Client: Which surface of the target does the binder cover? The target is the putative catalytic core domain of a MazG NTP pyrophosphohydrolase from Clostridium butyricum.

Target sequence: MGFEFKKNDLEIKIAGNVFPIDYNEDFQNRCLEFSKKTMAMAEEIGNSSNDAEAVSKTCKYCKEATNTLLGDEKASEKIFANRQEKLTDCIDVISYIFEEVERYKNTEVNKIKNFAKKHTNSNNPQNRQQKRYGKKNR

Starting minibinder: MSSSSSRSLKDEAVMFLLRIAIRIVRLAVPPPPHGHGSPEDEEYERKMEDFERRAERIIRRMEERRR

This is the structural model for those sequences.
Amino acid sequence: MGFEFKKNDLEIKIAGNVFPIDYNEDFQNRCLEFSKKTMAMAEEIGNSSNDAEAVSKTCKYCKEATNTLLGDEKASEKIFANRQEKLTDCIDVISYIFEEVERYKNTEVNKIKNFAKKHTNSNNPQNRQQKRYGKKNR
Amino acid sequence: MSSSSSRSLKDEAVMFLLRIAIRIVRLAVPPPPHGHGSPEDEEYERKMEDFERRAERIIRRMEERRR
């Protein structure tokens, strides 16, 4: 058993595909792009009088957003290769991507907290000397 | 409870996407390396708050269609 570096920060697995993501400046820029485009699309949809057209536009946007977030211009094509893309399916994919990114971030924060807590506890001999007789009287 | 008033599926999707956009930007885009209270940190927070305020305004408008 040896130490090996991870190839990627996280891998998002969708519909039998694997999308590697590195948590770097490129990913930051893709999230910013997603957010700006989502705002613009939401404003456009708010002006639409045709619900069927609006649903079609929203679904098309979700596929483009999936590609943007995953950093793969063919991601939605791979994900939906053998199925009709319903709006709810497209939303579920984006929801899953966010959940995986959130889980990764939370895991990395917890590793840092646990490392600090372990080293703090190891270097605090006061806890060894604070056994008080009062706890025995319960 | 069967509601006679419901937002359309596209409205629900758009509101969801806006909420994801707010959250993922804060998750992925860190504040500048300067400490709290720096001019750079305040500019970051102003930009994030402006974006969030704009997104919430759109969401609120769509939710009010339900009334």

Consultant: A largely hydrophobic groove between helices. The binder's first helix lies along it, and its second runs along one rim. All structures and outcomes here come from computation, not experiment. Each round mutates the binder and is compared with the reference, the best design so far.

Client: In what direction, if any, would A21->V with A55->D move binding?

Consultant: Sharply downward, by prediction. A21, on the first helix, nestles against target F34, S35 and T38. Valine keeps only T38 and meets M39, and the binder shifts, suggesting crowding. On the second helix, D55 puts a charge beside target M39 and hardly touches it. Either could be responsible.

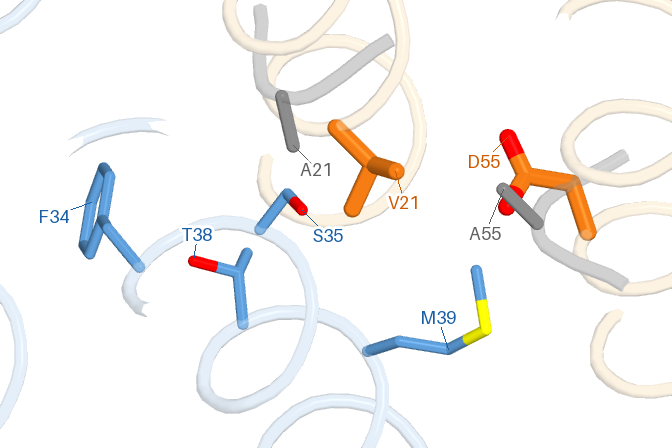
A21->V and A55->D near target F34, S35, T38 and M39, with old side chains gray, new ones orange and target residues blue. Dashes in these pictures mark polar contacts in a single prediction; the discussion ignores those that don't recur across predictions.

Client: What do L9->Y and F51->W do to binding?

Consultant: Nothing notable; predicted binding holds steady, and neither is kept. Y9, early in the first helix, loses target T88 and only grazes L87. W51 retains target S35 and M39 and adds L32 and K36, so the rim seems to have room for a larger ring.

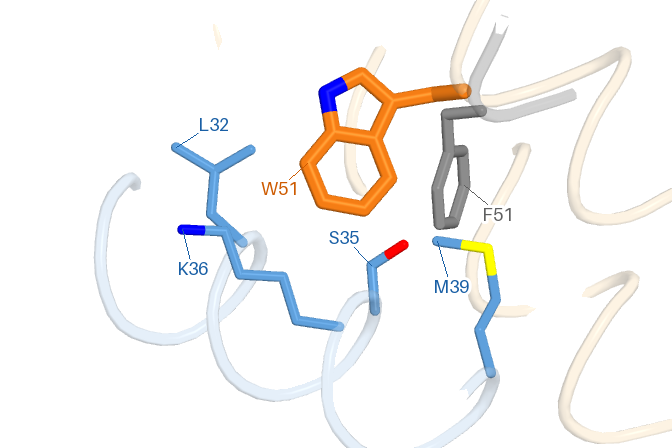
F51->W with target L32, S35, K36 and M39.

Client: How would you describe the impact of L17->F with R23->L?

Consultant: Strongly negative, the predictions say. L17 sits among target Y61, C62, I91 and I94, while R23 forms a salt bridge with target E102. A rigid ring may fit poorly, and leucine cannot pair with an acid, but there is no reliable pose to inspect.

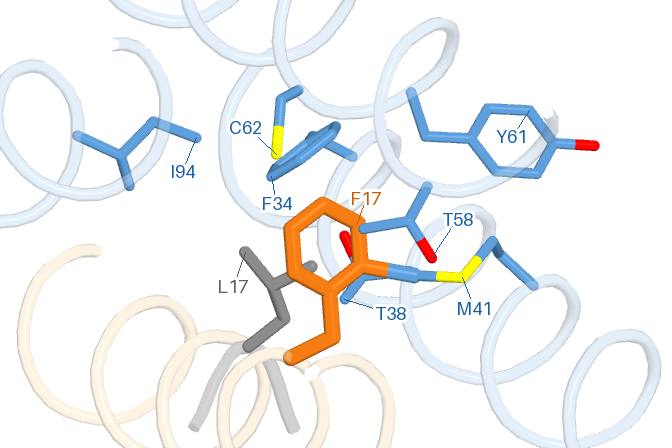
L17->F with target F34, Y61, C62 and I94.

Client: Which way would L9->Y with A13->G move binding?

Consultant: Downward, as modelled. Y9 touches target L87 but loses T88. A13 rests on target L87 and I91, whereas glycine just brushes I91 and tends to destabilize helices. Since L9->Y was tolerated in another pairing, glycine is the likelier cause.

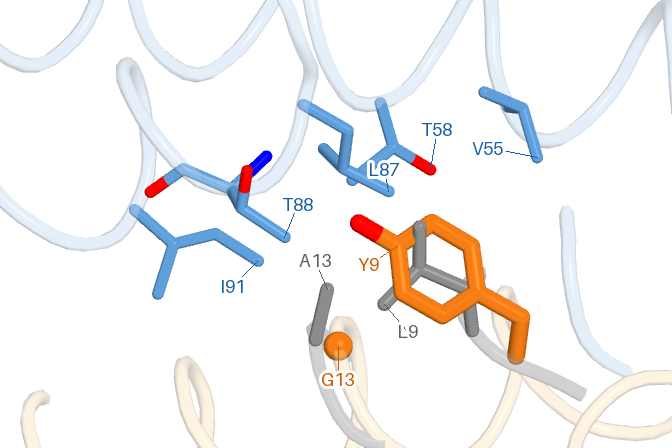
L9->Y and A13->G with target L87, T88 and I91.

Client: What do R54->M and R65->I do?

Consultant: They weaken predicted binding. Both are on the second helix. M54 still lies against target M39, but isoleucine cannot make R65's hydrogen bond to the backbone of target G46. That loss may contribute to the accompanying shift in pose.

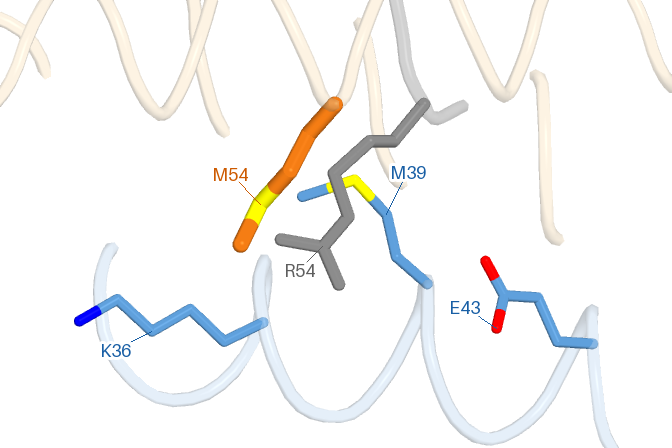
R54->M with target K36, M39 and E43.

Client: How would you describe the impact of I20->F with I24->M?

Consultant: Negative, most likely. Both isoleucines touch the target's aromatic F34 and F98. F20 leaves F34 and reaches A65 and L69, while M24 gives up C31 and F98 and gains S35. The binder moves, perhaps to accommodate the ring.

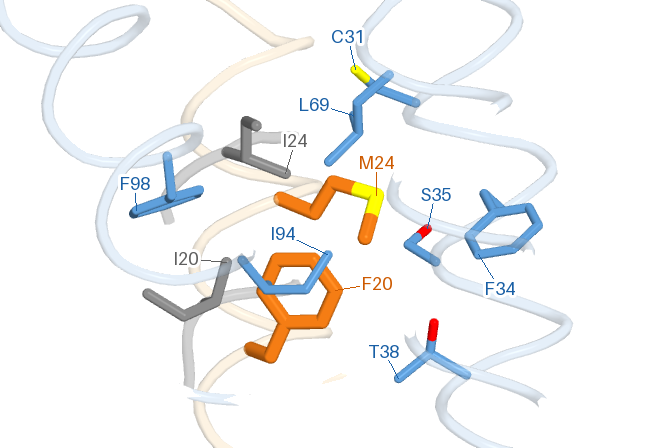
I20->F and I24->M with target C31, F34, S35, L69 and F98.

Client: In what direction would R23->L with V29->I move binding?

Consultant: Far downward, in the prediction. L23 keeps target F98 but loses the E102 salt bridge. In the loop, V29 leans on target Q28 and L32, while I29 only skims Y23, L32 and K105. The pose shifts, and I cannot separate the causes.

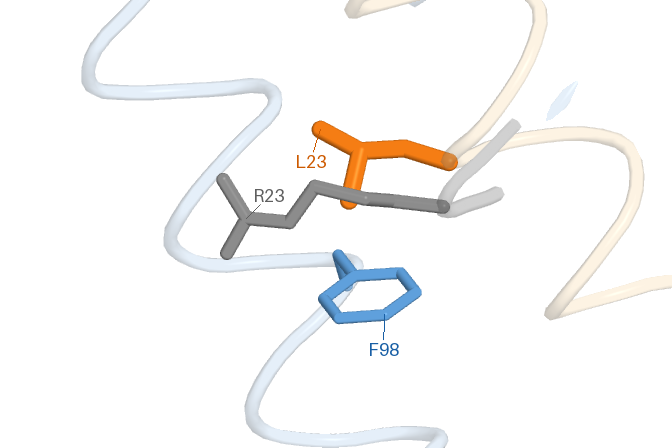
R23->L with target F98, the old binder overlaid on the new pose.

Client: What do K10->R and A13->L do?

Consultant: They are expected to weaken binding. R10 preserves the salt bridge to target D51 and hydrogen-bonds to the S48 backbone, but leaves I45 and V55. L13 trades target L87 and I91 for A54, V55 and T58 as the pose changes. Its bulk may displace the helix.

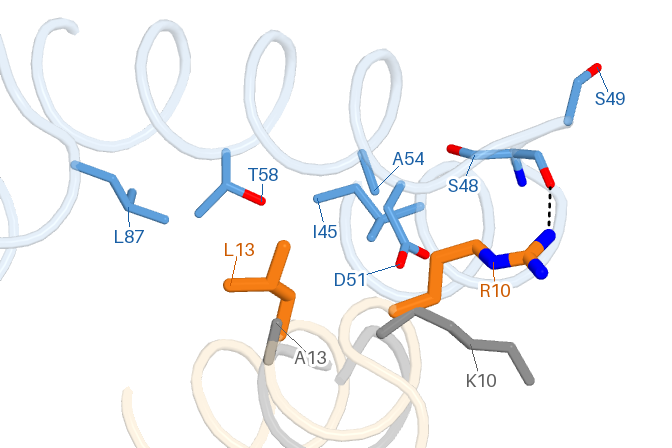
K10->R and A13->L with target S48, D51, A54, T58 and L87, the old binder overlaid on the new pose.

Client: And the impact of the conservative pair I20->L and R54->K?

Consultant: Very negative, by prediction. L20 keeps target F98 but exchanges F34 for T38 and I94, K54 nearly lets go of target M39, and the binder shifts. Leucine branches differently from isoleucine, so shape may matter, though the contacts hardly explain so large a drop.

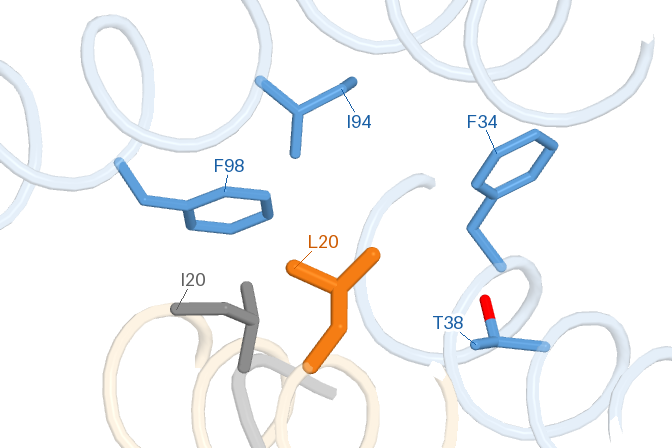
I20->L with target F34, T38, I94 and F98.

Client: Which way would A21->Y with R23->E move binding?

Consultant: Steeply downward, as computed. Y21 loses target F34 and the backbone hydrogen bond to S35, and the pose moves. E23 still touches target F98 but replaces E102's positive partner with another acid. Crowding and charge are both plausible causes.

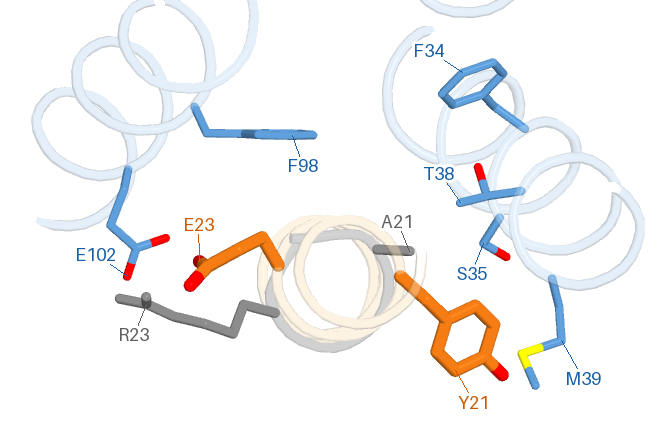
A21->Y and R23->E with target F34, S35, F98 and E102.

Client: What do L9->F and A21->I do?

Consultant: They greatly weaken predicted binding, leaving no trustworthy pose. L9 normally rests on target L87 and T88, where the similar tyrosine could be tolerated. Every enlargement of A21 has accompanied a large drop, so I suspect the space against target F34, S35 and T38 suits only a small residue.

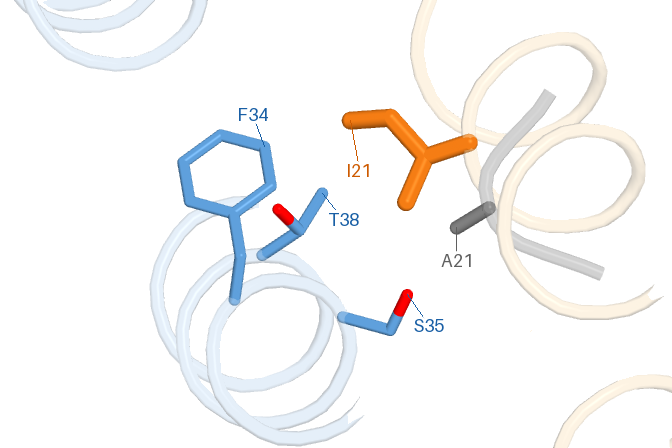
A21->I with target F34, S35 and T38.

Client: How would you describe the impact of I24->F with V29->R?

Consultant: Positive, most likely, and this becomes the reference. F24 keeps isoleucine's contacts with target C31, F34 and F98 and extends to F27, L69 and I97, apparently filling an aromatic pocket. R29 leaves target Q28 and L32 and hydrogen-bonds through its backbone to K105. Either or both may help.

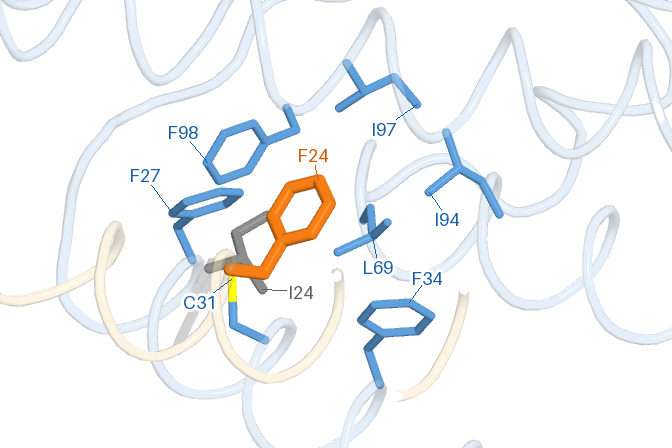
I24->F with target F27, C31, F34, L69, I97 and F98.

Client: In what direction would R23->S with F24->L move binding?

Consultant: A long way downward, the predictions say. L24 no longer reaches target F27 or I97, and the pose shifts, consistent with an underfilled pocket. S23 still touches target F98. R23 already lacks its salt bridge in this reference, so losing that cannot be the explanation.

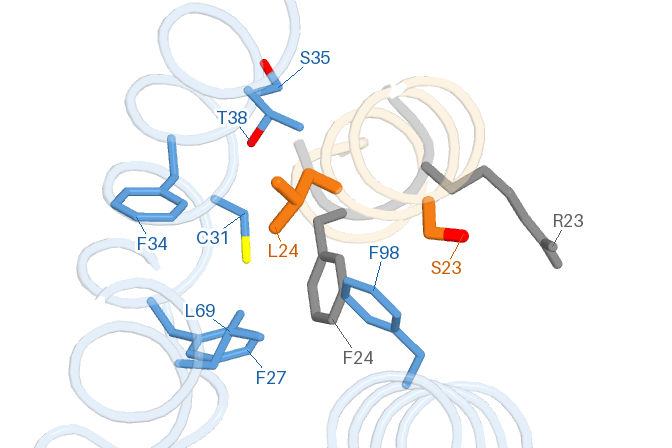
R23->S and F24->L with target F27, C31, F34, L69 and F98.

Client: What do K10->L and R29->A do?

Consultant: They weaken modelled binding. L10 keeps target I45 and A54 and adds V55 and T58, but removes a positive charge near the acidic D51. A29 retains the backbone bond to target K105. Elsewhere, binder F24 loses target F27 and binder I20 loses I94, which may outweigh the added packing.

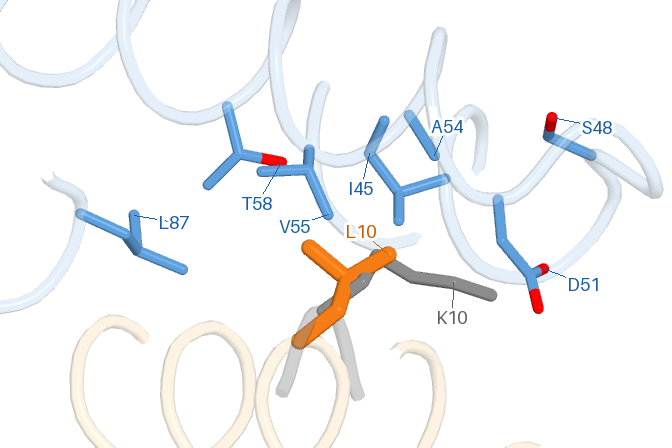
K10->L with target I45, D51, A54, V55 and T58.

Client: And the impact of E40->I with Y44->M?

Consultant: Negative, most likely. Both sit on the second helix, and position 40 has no lasting target contact either way. Y44 covers target Q28 and L32, while the slimmer methionine keeps only Q28. Binder D41 also comes close to target E25, a possible repulsion.

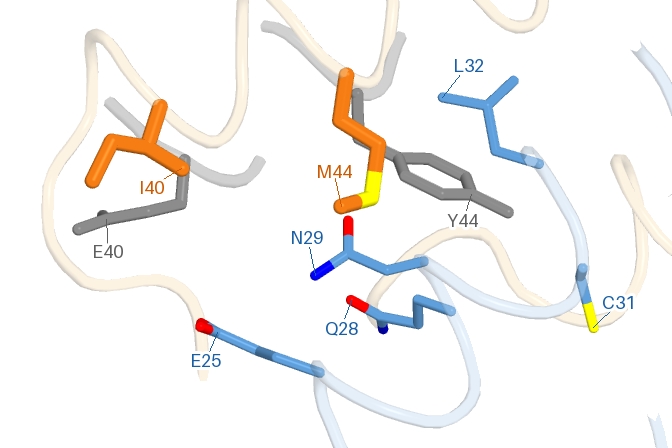
E40->I and Y44->M with target E25, Q28 and L32.

Client: Which way would L18->M with P30->L move binding?

Consultant: Downward, by prediction. On the first helix, M18 keeps target A42 but swaps T38 for M39. In the loop, P30 touches target Q28, whereas L30 meets Y23 and K105. The pose shifts, and binder V14 and L17 lose target M41 and C62 respectively, suggesting a poorer seat in the groove.

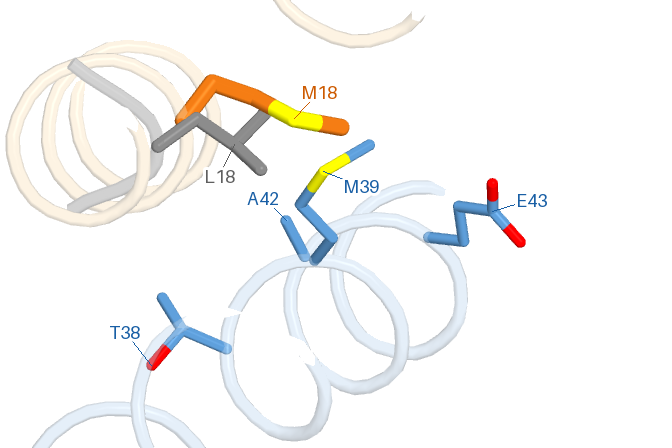
L18->M with target T38, M39, A42 and E43.

Client: What do L17->M and P30->L do?

Consultant: They strengthen predicted binding, and both enter the reference. M17 keeps target M41 and C62 and exchanges Y61 for F34 and I94; its flexible chain may follow the groove better. L30 moves from target Q28 to Y23, N24 and E25. P30->L appears in the previous round too, so the partner mutation seems to decide the outcome.

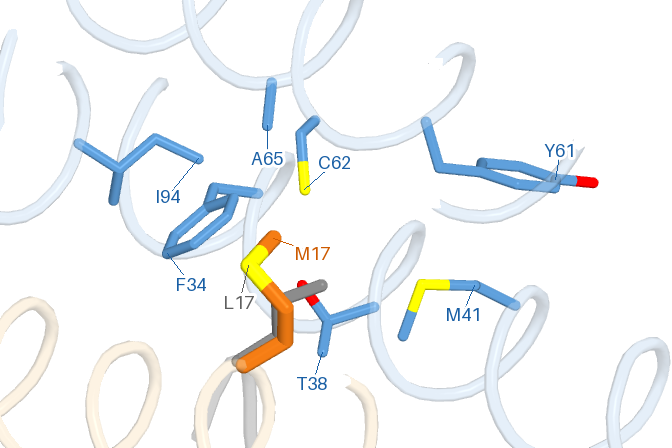
L17->M with target F34, M41, Y61, C62 and I94.

Client: How would you describe the impact of L27->A with R54->E?

Consultant: Negligible, most likely, so the reference stands. At the end of the first helix, A27 loses leucine's packing on target F98, V101, E102 and K105 but keeps the backbone bonds to Y23 and K105. E54 still touches target M39. Neither the bulk at 27 nor the positive charge at 54 looks essential.

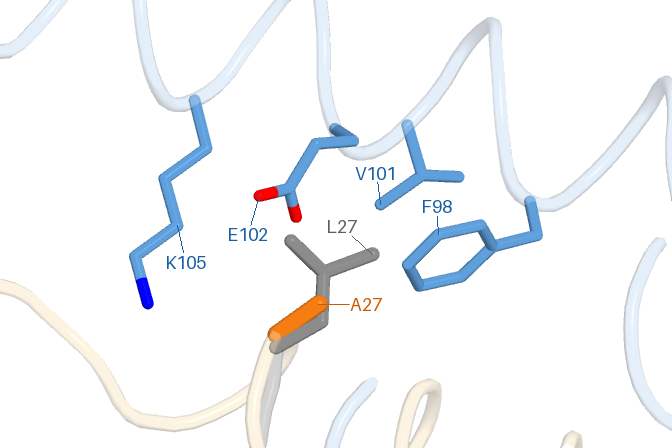
L27->A with target F98, V101, E102 and K105.

Client: In what direction would L18->F with I20->V move binding?

Consultant: Sharply downward, as modelled. F18 leaves target T38 for M39 and E43, while the shorter V20 keeps F34 but loses I94 and F98. Binder M17 also loses target F34 and C62. Too much bulk on one side and too little on the other may upset the fit.

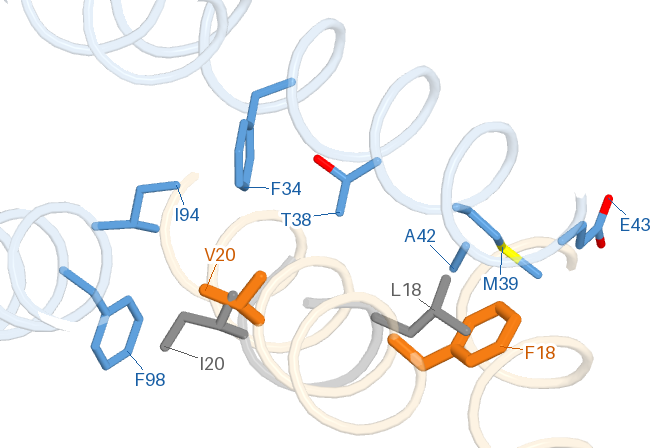
L18->F and I20->V with target F34, T38, M39, E43, I94 and F98.

Client: Which design is best overall?

Consultant: The one carrying L17->M, I24->F, V29->R and P30->L. It is predicted to bind better than the start, with a confidently modelled interface.

Final sequence: MSSSSSRSLKDEAVMFMLRIAIRFVRLARLPPPHGHGSPEDEEYERKMEDFERRAERIIRRMEERRR

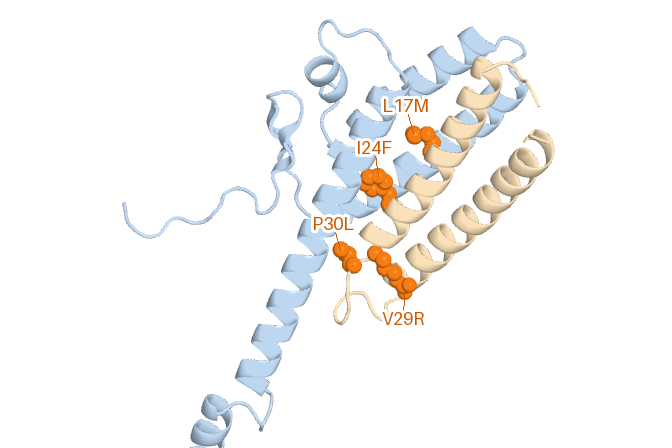
The final complex, with the target pale blue, the binder pale orange and side chains that differ from the start as orange spheres.

Client: What does this target want from a binder?

Consultant: The predictions favor a closely fitted hydrophobic face on the first helix, though paired mutations make each preference an inference. They favor an aromatic ring at 24 for the pocket around target F27, F34 and F98, flexible methionine at 17, leucine at 18, isoleucine at 20, and alanine at 13 and 21.

Around that core, they favor K10 beside target D51, R23 against target F98, Y44 over target Q28 and L32, and a loop with R29 and L30 that meets target K105 and Y23. Positions 9, 27, 51 and 54 appear more forgiving. They disfavor enlarging A21, reshaping L18 or I20, shrinking F24 and replacing R23, even where the new side chain makes fresh contacts.